# Designing a nanobody against a PRC-barrel domain

Our target was the PRC-barrel domain-containing protein of Acidimicrobium ferrooxidans.

Target sequence: MIAMAWLVNERGRVLGTLDAAGPVIWHTEDSHGLLISTPIALWSGLGELGDALALALDRNGLVRSTVRLHPWRPRLVVAPWRIVVLPRALWHDAPPSAGDRLEVRR

Starting nanobody, numbered sequentially along its chain: QVQLVESGGGLVQAGGSLRLSCAVSGRISGSYALGWFRQAPGKEREFVATIIWSDGRTLYADSVKGRFTISRDTAKNMVFLQMNSLKIEDTALYYCAVLEIPGEGGGGIDFDPDYWGQGTQVTVSS

Modelled complex:
Amino acid sequence: MIAMAWLVNERGRVLGTLDAAGPVIWHTEDSHGLLISTPIALWSGLGELGDALALALDRNGLVRSTVRLHPWRPRLVVAPWRIVVLPRALWHDAPPSAGDRLEVRR
Amino acid sequence: QVQLVESGGGLVQAGGSLRLSCAVSGRISGSYALGWFRQAPGKEREFVATIIWSDGRTLYADSVKGRFTISRDTAKNMVFLQMNSLKIEDTALYYCAVLEIPGEGGGGIDFDPDYWGQGTQVTVSS
Repeated sequence: MIAMAWLVNERGRVLGTLDAAGPVIWHTEDSHGLLISTPIALWSGLGELGDALALALDRNGLVRSTVRLHPWRPRLVVAPWRIVVLPRALWHDAPPSAGDRLEVRR
Repeated sequence: QVQLVESGGGLVQAGGSLRLSCAVSGRISGSYALGWFRQAPGKEREFVATIIWSDGRTLYADSVKGRFTISRDTAKNMVFLQMNSLKIEDTALYYCAVLEIPGEGGGGIDFDPDYWGQGTQVTVSS
């Protein structure tokens, strides 16, 4: 059983569900994002990856920066506290941006 | 300014071990990680391992997990890479690098040579 969480914006809208993930990322799925509870992660650039956006969060849930992630380009992602990765399928109209406040609910 | 000097490379038989060292001189502010990267001839540089300086947490590439161990000695300002069960495909020039964790904002770090050492050669023979 995978631990599930909801990503919620400051208006109370659910942006998607998140699975807990280790800090080395080999695959993404369109159905959910990833929650990495460490301040550093490796986007491998290999495996079954699609376009995604990493959200660098501080302890208050503020998005401090965003990082574009691409299938063939490895990248380290660093954050003040934790990292959320959203596949393109979960961007809807517009993905979160720096300055947005988000909550990870269980 | 930060200077990084790698050492400990050499020729070793498959299955053998080597320990790489990275001497760090100068001052690194705030939040950072130190990492090992490697580049084999004809291939792109790849991530090997990193350690967060402040708390010692580590991250490994899957290709080396279980075989390599990164560690640090904060008193001596050094980072080490213990490489066990070496394989021919581990042959590469190994670089130590500083990975700044942008303090308040975070961000993405491309595999760029801003703060690399000159590298130390590891050659694994059959």

Every structure and binding change you'll hear about was computed, and none was measured.

## 1. G107A and G108L

G107A with G108L on the target: probable impairment. In the binder's CDR3, G107 had made a backbone-to-backbone hydrogen bond with the target's V78, while G108 brushed the target's V67 and L76. The mutant had no reliable docked structure. Perhaps this stretch needed glycine's small size or flexibility. The starting design remained the parent sequence.

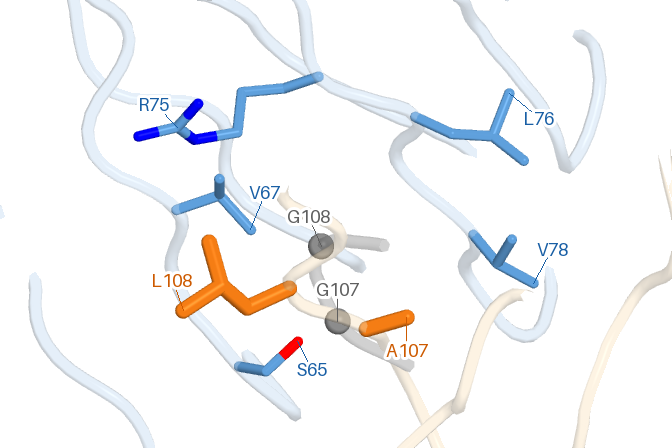
G107A and G108L near the target's S65, V67, R75, L76 and V78, with old side chains gray, new ones orange and target residues blue. Throughout, dashed lines are the polar contacts of just the one model drawn; some don't hold up in repeat predictions, and the text doesn't count them.

## 2. R57L and G105D

Applied to the parent sequence, R57L with G105D came out binding-neutral in the prediction. In CDR2, leucine reached the target's P39, where arginine had held no lasting contact. In CDR3, D105 gained a salt bridge to the target's R64 but gave up glycine's backbone-to-backbone bond with S65, keeping another hydrogen bond there. The binder's D62 also lost its hydrogen bond to the target's W26. Gains and losses may have cancelled, and neither mutation was kept.

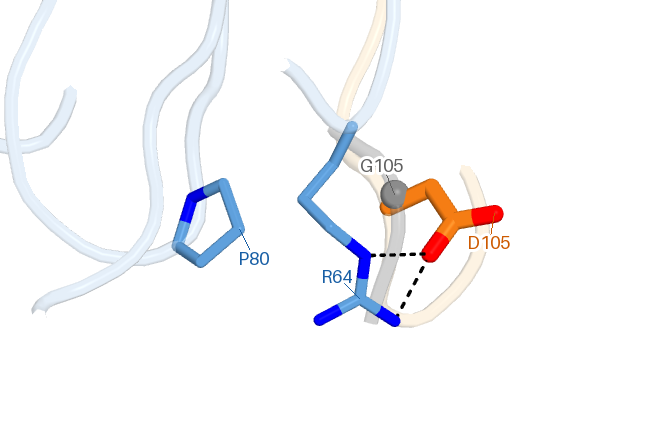
G105D beside the target's R64 and P80.

## 3. A33P

Here's my read on A33P: a loss in predicted affinity. This CDR1 alanine had only grazed the target's I40, yet the mutant could not be placed with confidence. Proline restricts the backbone and removes an amide hydrogen, so it may have disturbed the binder's own shape. Alanine stayed.

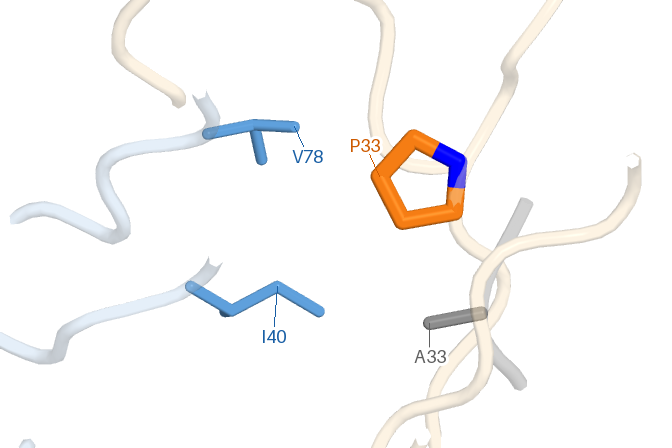
A33P near the target's I40 and V78.

## 4. S31P and F111L

By the model's reckoning, the S31P and F111L mutant was a stronger binder than the parent sequence. Position 31, in CDR1, had no steady partner before or after. In CDR3, leucine kept phenylalanine's contacts with the target's P74 and L76 but let go of L42.

Elsewhere, the binder's T50 met the target's I40, while its D62, E104 and G106 lost polar contacts with W26, R64 and S65, respectively. These contacts didn't readily explain the gain, and neither mutation could claim it alone. Both entered the parent sequence.

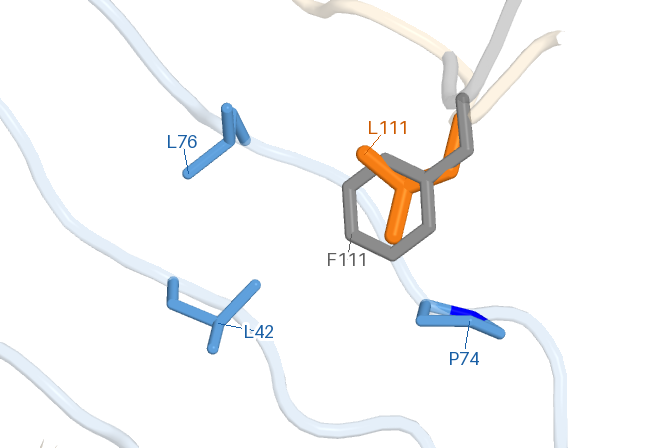
F111L among the target's L42, P74 and L76.

## 5. I52L and G106Q

Here's what I52L with G106Q did to this binder: it sharply lowered predicted affinity. In CDR2, leucine kept isoleucine's contact with the target's I40 and added V78. In CDR3, glutamine found no stable partner where glycine had skimmed the target's S65, V78 and A79. The binder also lost G105's hydrogen bond to the target's S65, T50's contact with I40 and L99's with L76. That suggested a less snug fit overall, and the pair was dropped.

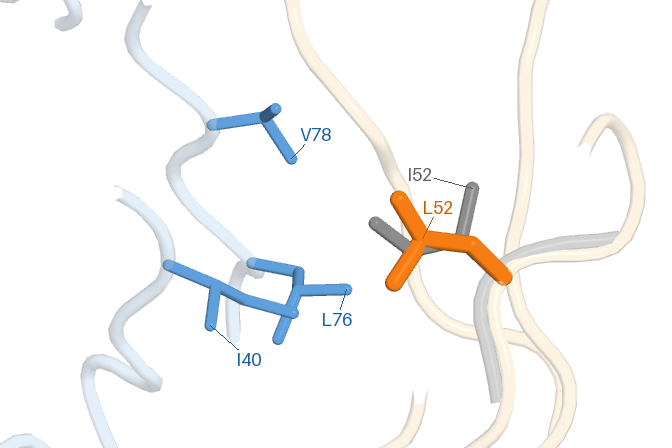
I52L near the target's I40, L76 and V78, with the old binder laid onto the new pose.

## 6. T58F

T58F on the target: probable improvement. The CDR2 threonine had made no lasting contact, and phenylalanine merely brushed the target's I40. But look at the rest of the binder: F47 gained the target's L76, L59 gained L42 and D62 gained V24, although L99 lost L76. I'd infer that the ring helped indirectly, by settling other side chains against this hydrophobic surface. F58 joined the parent sequence.

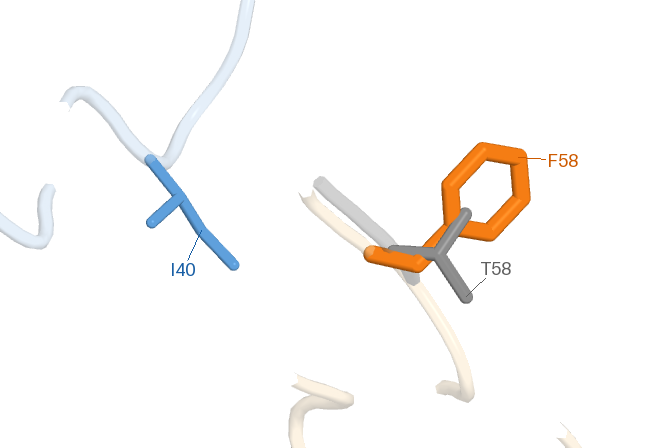
T58F beside the target's I40.

## 7. G108V

Applied to the parent sequence, G108V was predicted to disfavor binding strongly. Glycine had lain lightly against the target's V67, R75 and L76, and with valine no dependable complex emerged. Hydrophobic neighbors might seem to invite valine, but this CDR3 position apparently lacked the room, or needed a backbone shape that glycine allows. Glycine stayed.

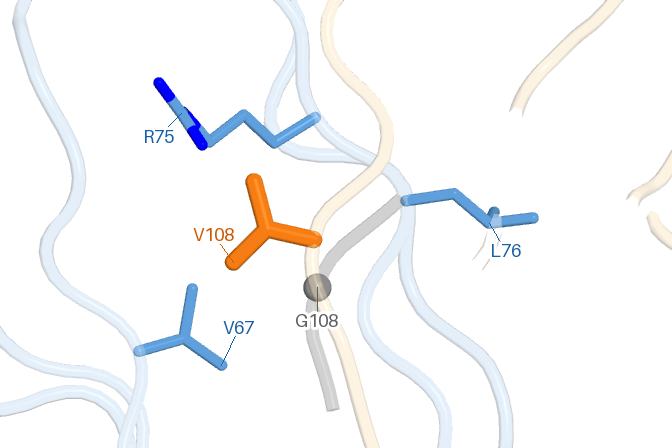
G108V near the target's V67, R75 and L76.

## 8. G105L and G107E

Here's my read on G105L with G107E: a large loss in modelled affinity. The two CDR3 glycines had hydrogen-bonded through their backbones to the target's S65 and V78, respectively. Their replacements lost both bonds and made only glancing contacts, with glutamate's charge near the target's hydrophobic V67, L76 and V78.

The binder's I52 gained the target's V78, but F47 lost L76 and D62 lost a hydrogen bond to W26, which the parent sequence had recovered. Loose contacts seemed a poor trade for backbone bonds, and both mutations were discarded.

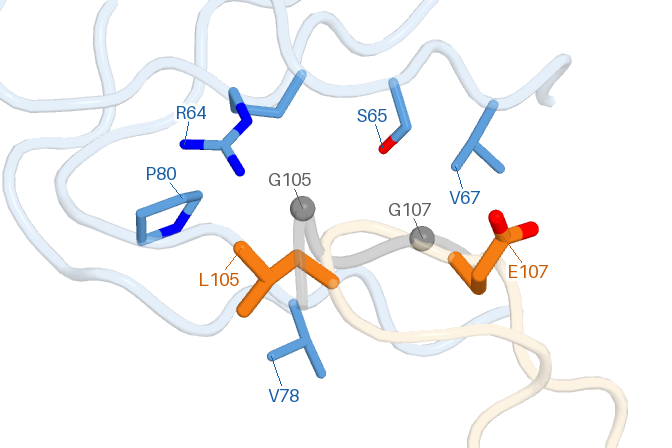
G107E and G105L near the target's R64, S65, V67, V78 and P80.

## 9. F58M

By the model's reckoning, the F58M mutant was a weaker binder than the parent sequence. Methionine lost phenylalanine's light touch on the target's I40. Since threonine had also fared less well here, the rigid ring may have offered CDR2 support that a small or flexible side chain couldn't. F58 remained.

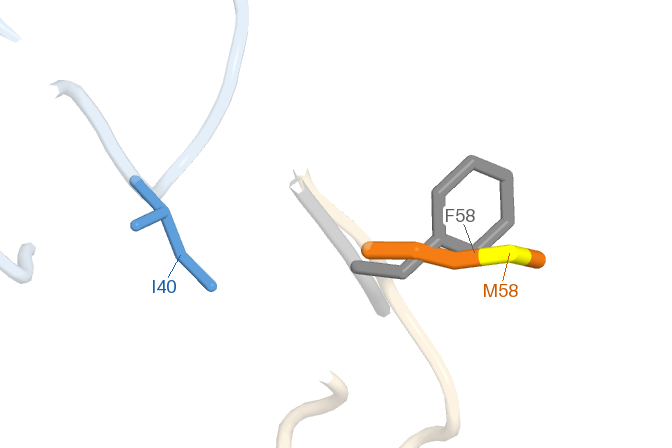
F58M beside the target's I40.

## 10. D110E

Here's what D110E did to this binder: it lowered computed affinity. The CDR3 aspartate had formed salt bridges with the target's R73 and R75, whereas glutamate held only R75. The charge was the same, so the extra methylene probably placed it less well. The parent sequence kept aspartate.

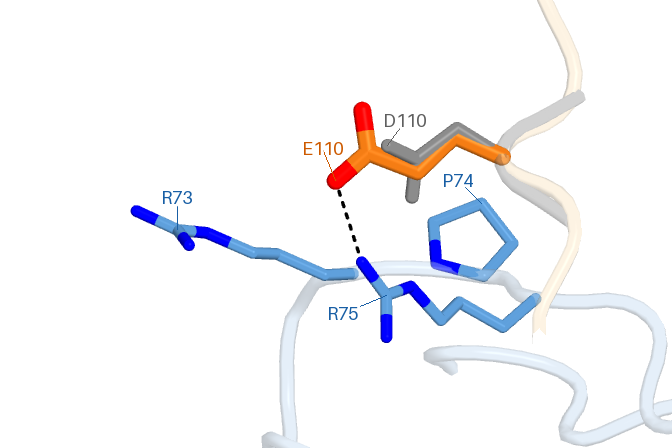
D110E near the target's R73, P74 and R75.

## 11. R57V and L59I

R57V with L59I on the target: probable improvement. Both sat in CDR2. Valine kept the contact that arginine by now made with the target's P39, and added I40. Isoleucine retained leucine's contacts with the target's P23, I40, A41 and L42, and added V24. Both new side chains branch close to the backbone, and they plausibly covered this nonpolar patch more closely, though their contributions weren't separated. This mutant became the parent sequence.

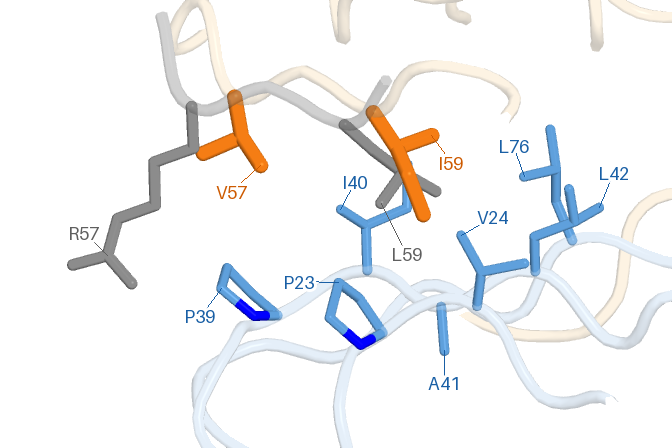
L59I and R57V with the target's P23, V24, P39, I40, A41, L42 and L76.

## 12. E104Q and G106A

Applied to the parent sequence, E104Q with G106A was expected to disfavor binding heavily. In CDR3, glutamine removed a negative charge near the target's R64 and lost a faint contact with P80. Alanine grazed more of the target than glycine had, including A56, R64, A79 and P80. Meanwhile the binder's G105 lost its hydrogen bond to the target's S65, F47 lost L76 and D62 lost V24. Even a methyl group may have displaced the loop, though the charge change could also have mattered. Neither was kept.

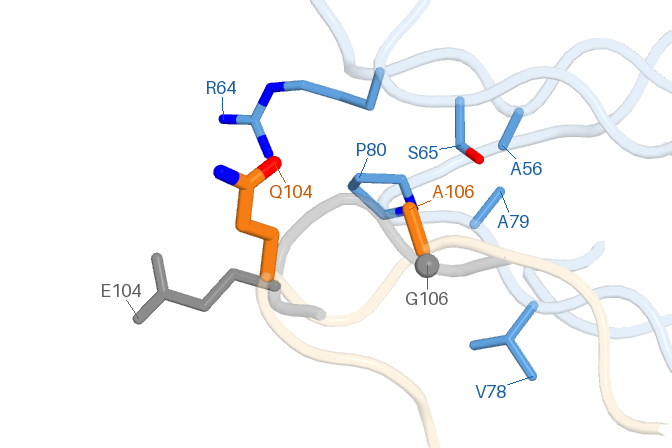
G106A and E104Q near the target's A56, R64, S65, V78, A79 and P80.

## 13. V57R and G106A

Here's my read on V57R with G106A: a steep fall in expected affinity. Arginine hydrogen-bonded to the target's backbone at P39 and A79 but gave up valine's contact with I40. Alanine made the same light contacts as before, and again the binder's G105 lost the target's S65 and F47 lost L76. That repetition cast suspicion on G106A without isolating it. The parent sequence stood.

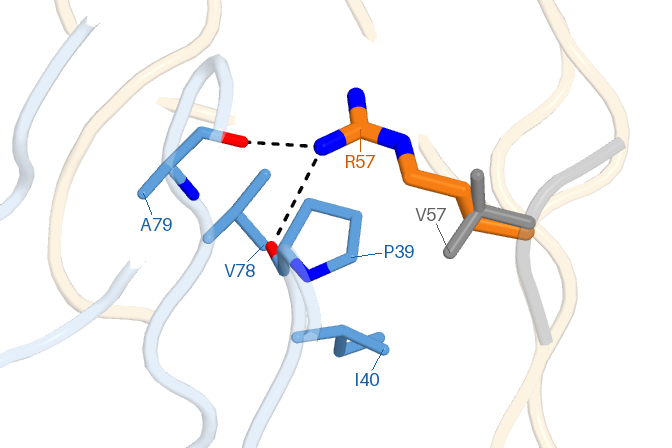
V57R near the target's P39, I40, V78 and A79.

## 14. E104A and G106F

By the model's reckoning, the E104A and G106F mutant bound more weakly than the parent sequence. Alanine lost glutamate's faint contacts with the target's R64 and P80. Phenylalanine rested against the target's R64, V78, A79 and P80, much more firmly than glycine had touched anything. Yet the binder's G105 again lost its bond to S65, and F47 its contact with L76. The ring may have repaid part of that cost, but the pair was set aside.

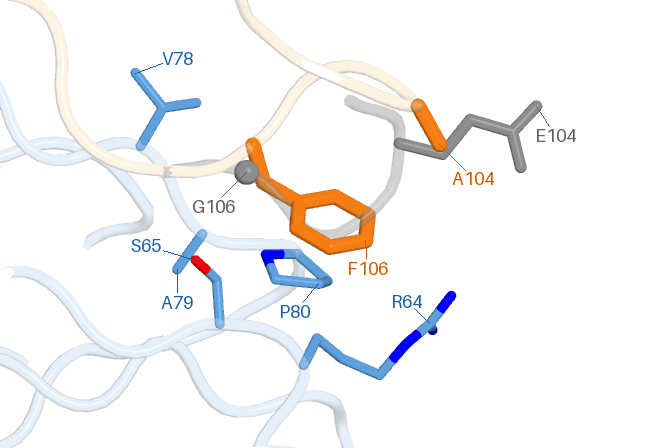
G106F and E104A near the target's R64, S65, V78, A79 and P80.

## 15. G108W and D110F

Here's what G108W with D110F did to this binder: it cut predicted affinity severely. No trustworthy complex emerged. Tryptophan put the largest side chain where glycine had skimmed the target's V67, R75 and L76, and phenylalanine removed the charge that had paired with R75. Either could have been responsible, and both were dropped.

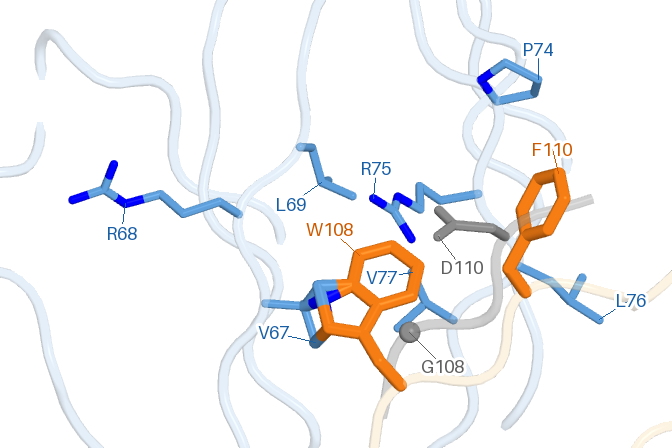
G108W and D110F near the target's V67, R68, L69, P74, R75, L76 and V77.

## 16. I52V and I101F

I52V with I101F on the target: probable major impairment. Valine still met the target's I40, and in CDR3 phenylalanine pressed against V78, which isoleucine had only brushed. The binder's G106 and G107 gained hydrogen bonds to the target's S65, and I109 reached V78. However, its F47 and T50 lost the target's L76, and V57 lost I40. Those hydrophobic contacts may have mattered more than the additions. Both isoleucines stayed.

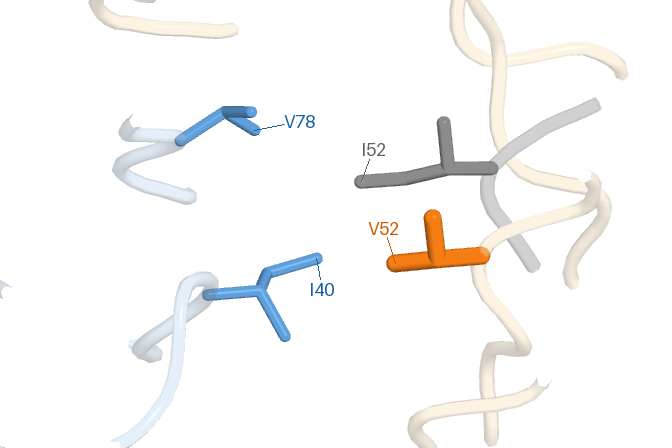
I52V beside the target's I40 and V78.

## 17. G107A

Applied to the parent sequence, G107A alone was computed to disfavor binding strongly. Glycine's backbone had bonded to that of the target's V78, and with alanine the binder had no credible placement. One methyl group was enough. Together with the glutamate mutant, this suggested that the pairing depended on glycine, which remained.

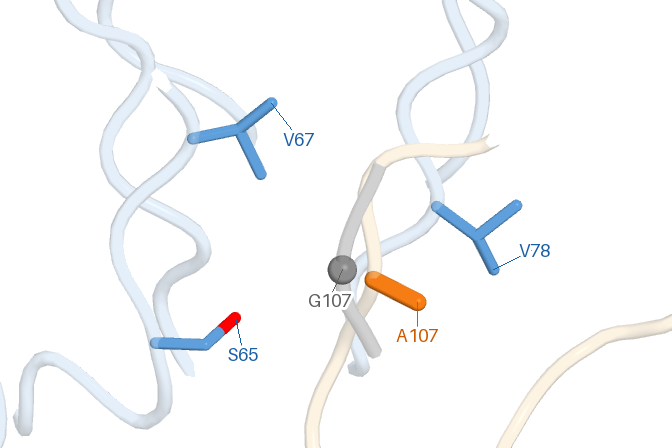
G107A near the target's S65, V67 and V78.

## 18. I52M and I109L

Here's my read on I52M with I109L: a large drop in predicted affinity. Methionine kept the target's I40 and added V78. In CDR3, leucine preserved isoleucine's backbone bond to the target's L76 and added side-chain contact there, while the binder's F47 lost L76. Leucine may have competed with F47, but the contacts didn't explain so large a drop. Neither mutation was kept.

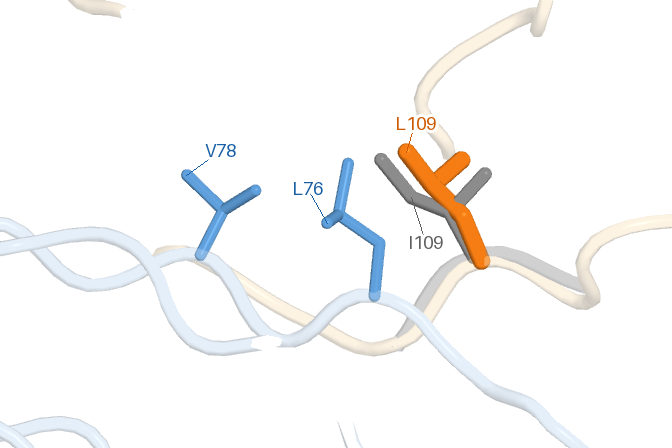
I109L beside the target's L76 and V78.

## 19. G106I

By the model's reckoning, the G106I mutant was a weaker binder than the parent sequence. Isoleucine leaned on the target's R64 and P80, where glycine had skimmed S65 and V78. The binder's E104 gained a salt bridge to the target's R64, I109 gained side-chain contact with L76 and L111 reached L42. Still, F47 lost L76, and G105 lost its bond to S65, as it had with every replacement of G106. I'd infer that glycine let the loop sit properly. It stayed.

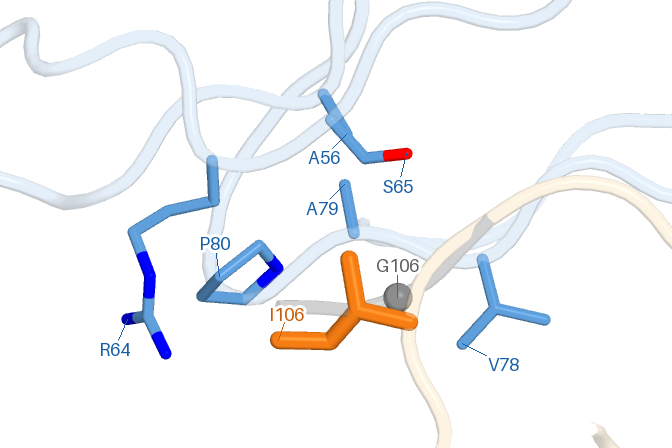
G106I near the target's A56, R64, S65, V78, A79 and P80.

## What this target wants

The best design was mutant 11, carrying S31P, R57V, T58F, L59I and F111L. Its interface was modelled with confidence, and its predicted binding was far better than the starting design's.

Final sequence: QVQLVESGGGLVQAGGSLRLSCAVSGRISGPYALGWFRQAPGKEREFVATIIWSDGVFIYADSVKGRFTISRDTAKNMVFLQMNSLKIEDTALYYCAVLEIPGEGGGGIDLDPDYWGQGTQVTVSS

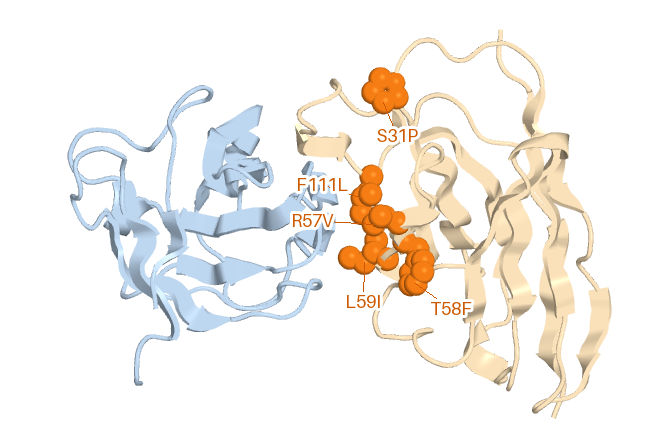
The final complex, with the target pale blue, the binder pale orange and side chains that differ from the start as orange spheres.

So what should you take away? First, the predictions favored hydrophobic cover for the target's P23, V24 and P39 through L42, supplied by the binder's I52, V57 and I59, with an aromatic ring at 58 nearby. The binder's F47, T50 and L111 gathered around the target's L76, and D62 hydrogen-bonded to W26.

Second, they favored a glycine-rich CDR3 lying against the target's strands, with the binder's G105, G107 and I109 bonding through their backbones to S65, V78 and L76, respectively. Beside them, the target's R75 was better served by aspartate than glutamate at binder position 110.

Finally, the predictions argued against proline at binder position 33 and against any side chain tried at 106 through 108. Replacements for I52 also fared badly, though always alongside another mutation. Above all, extra contacts tended not to pay when they cost the binder its backbone bonds or F47's hold on the target's L76.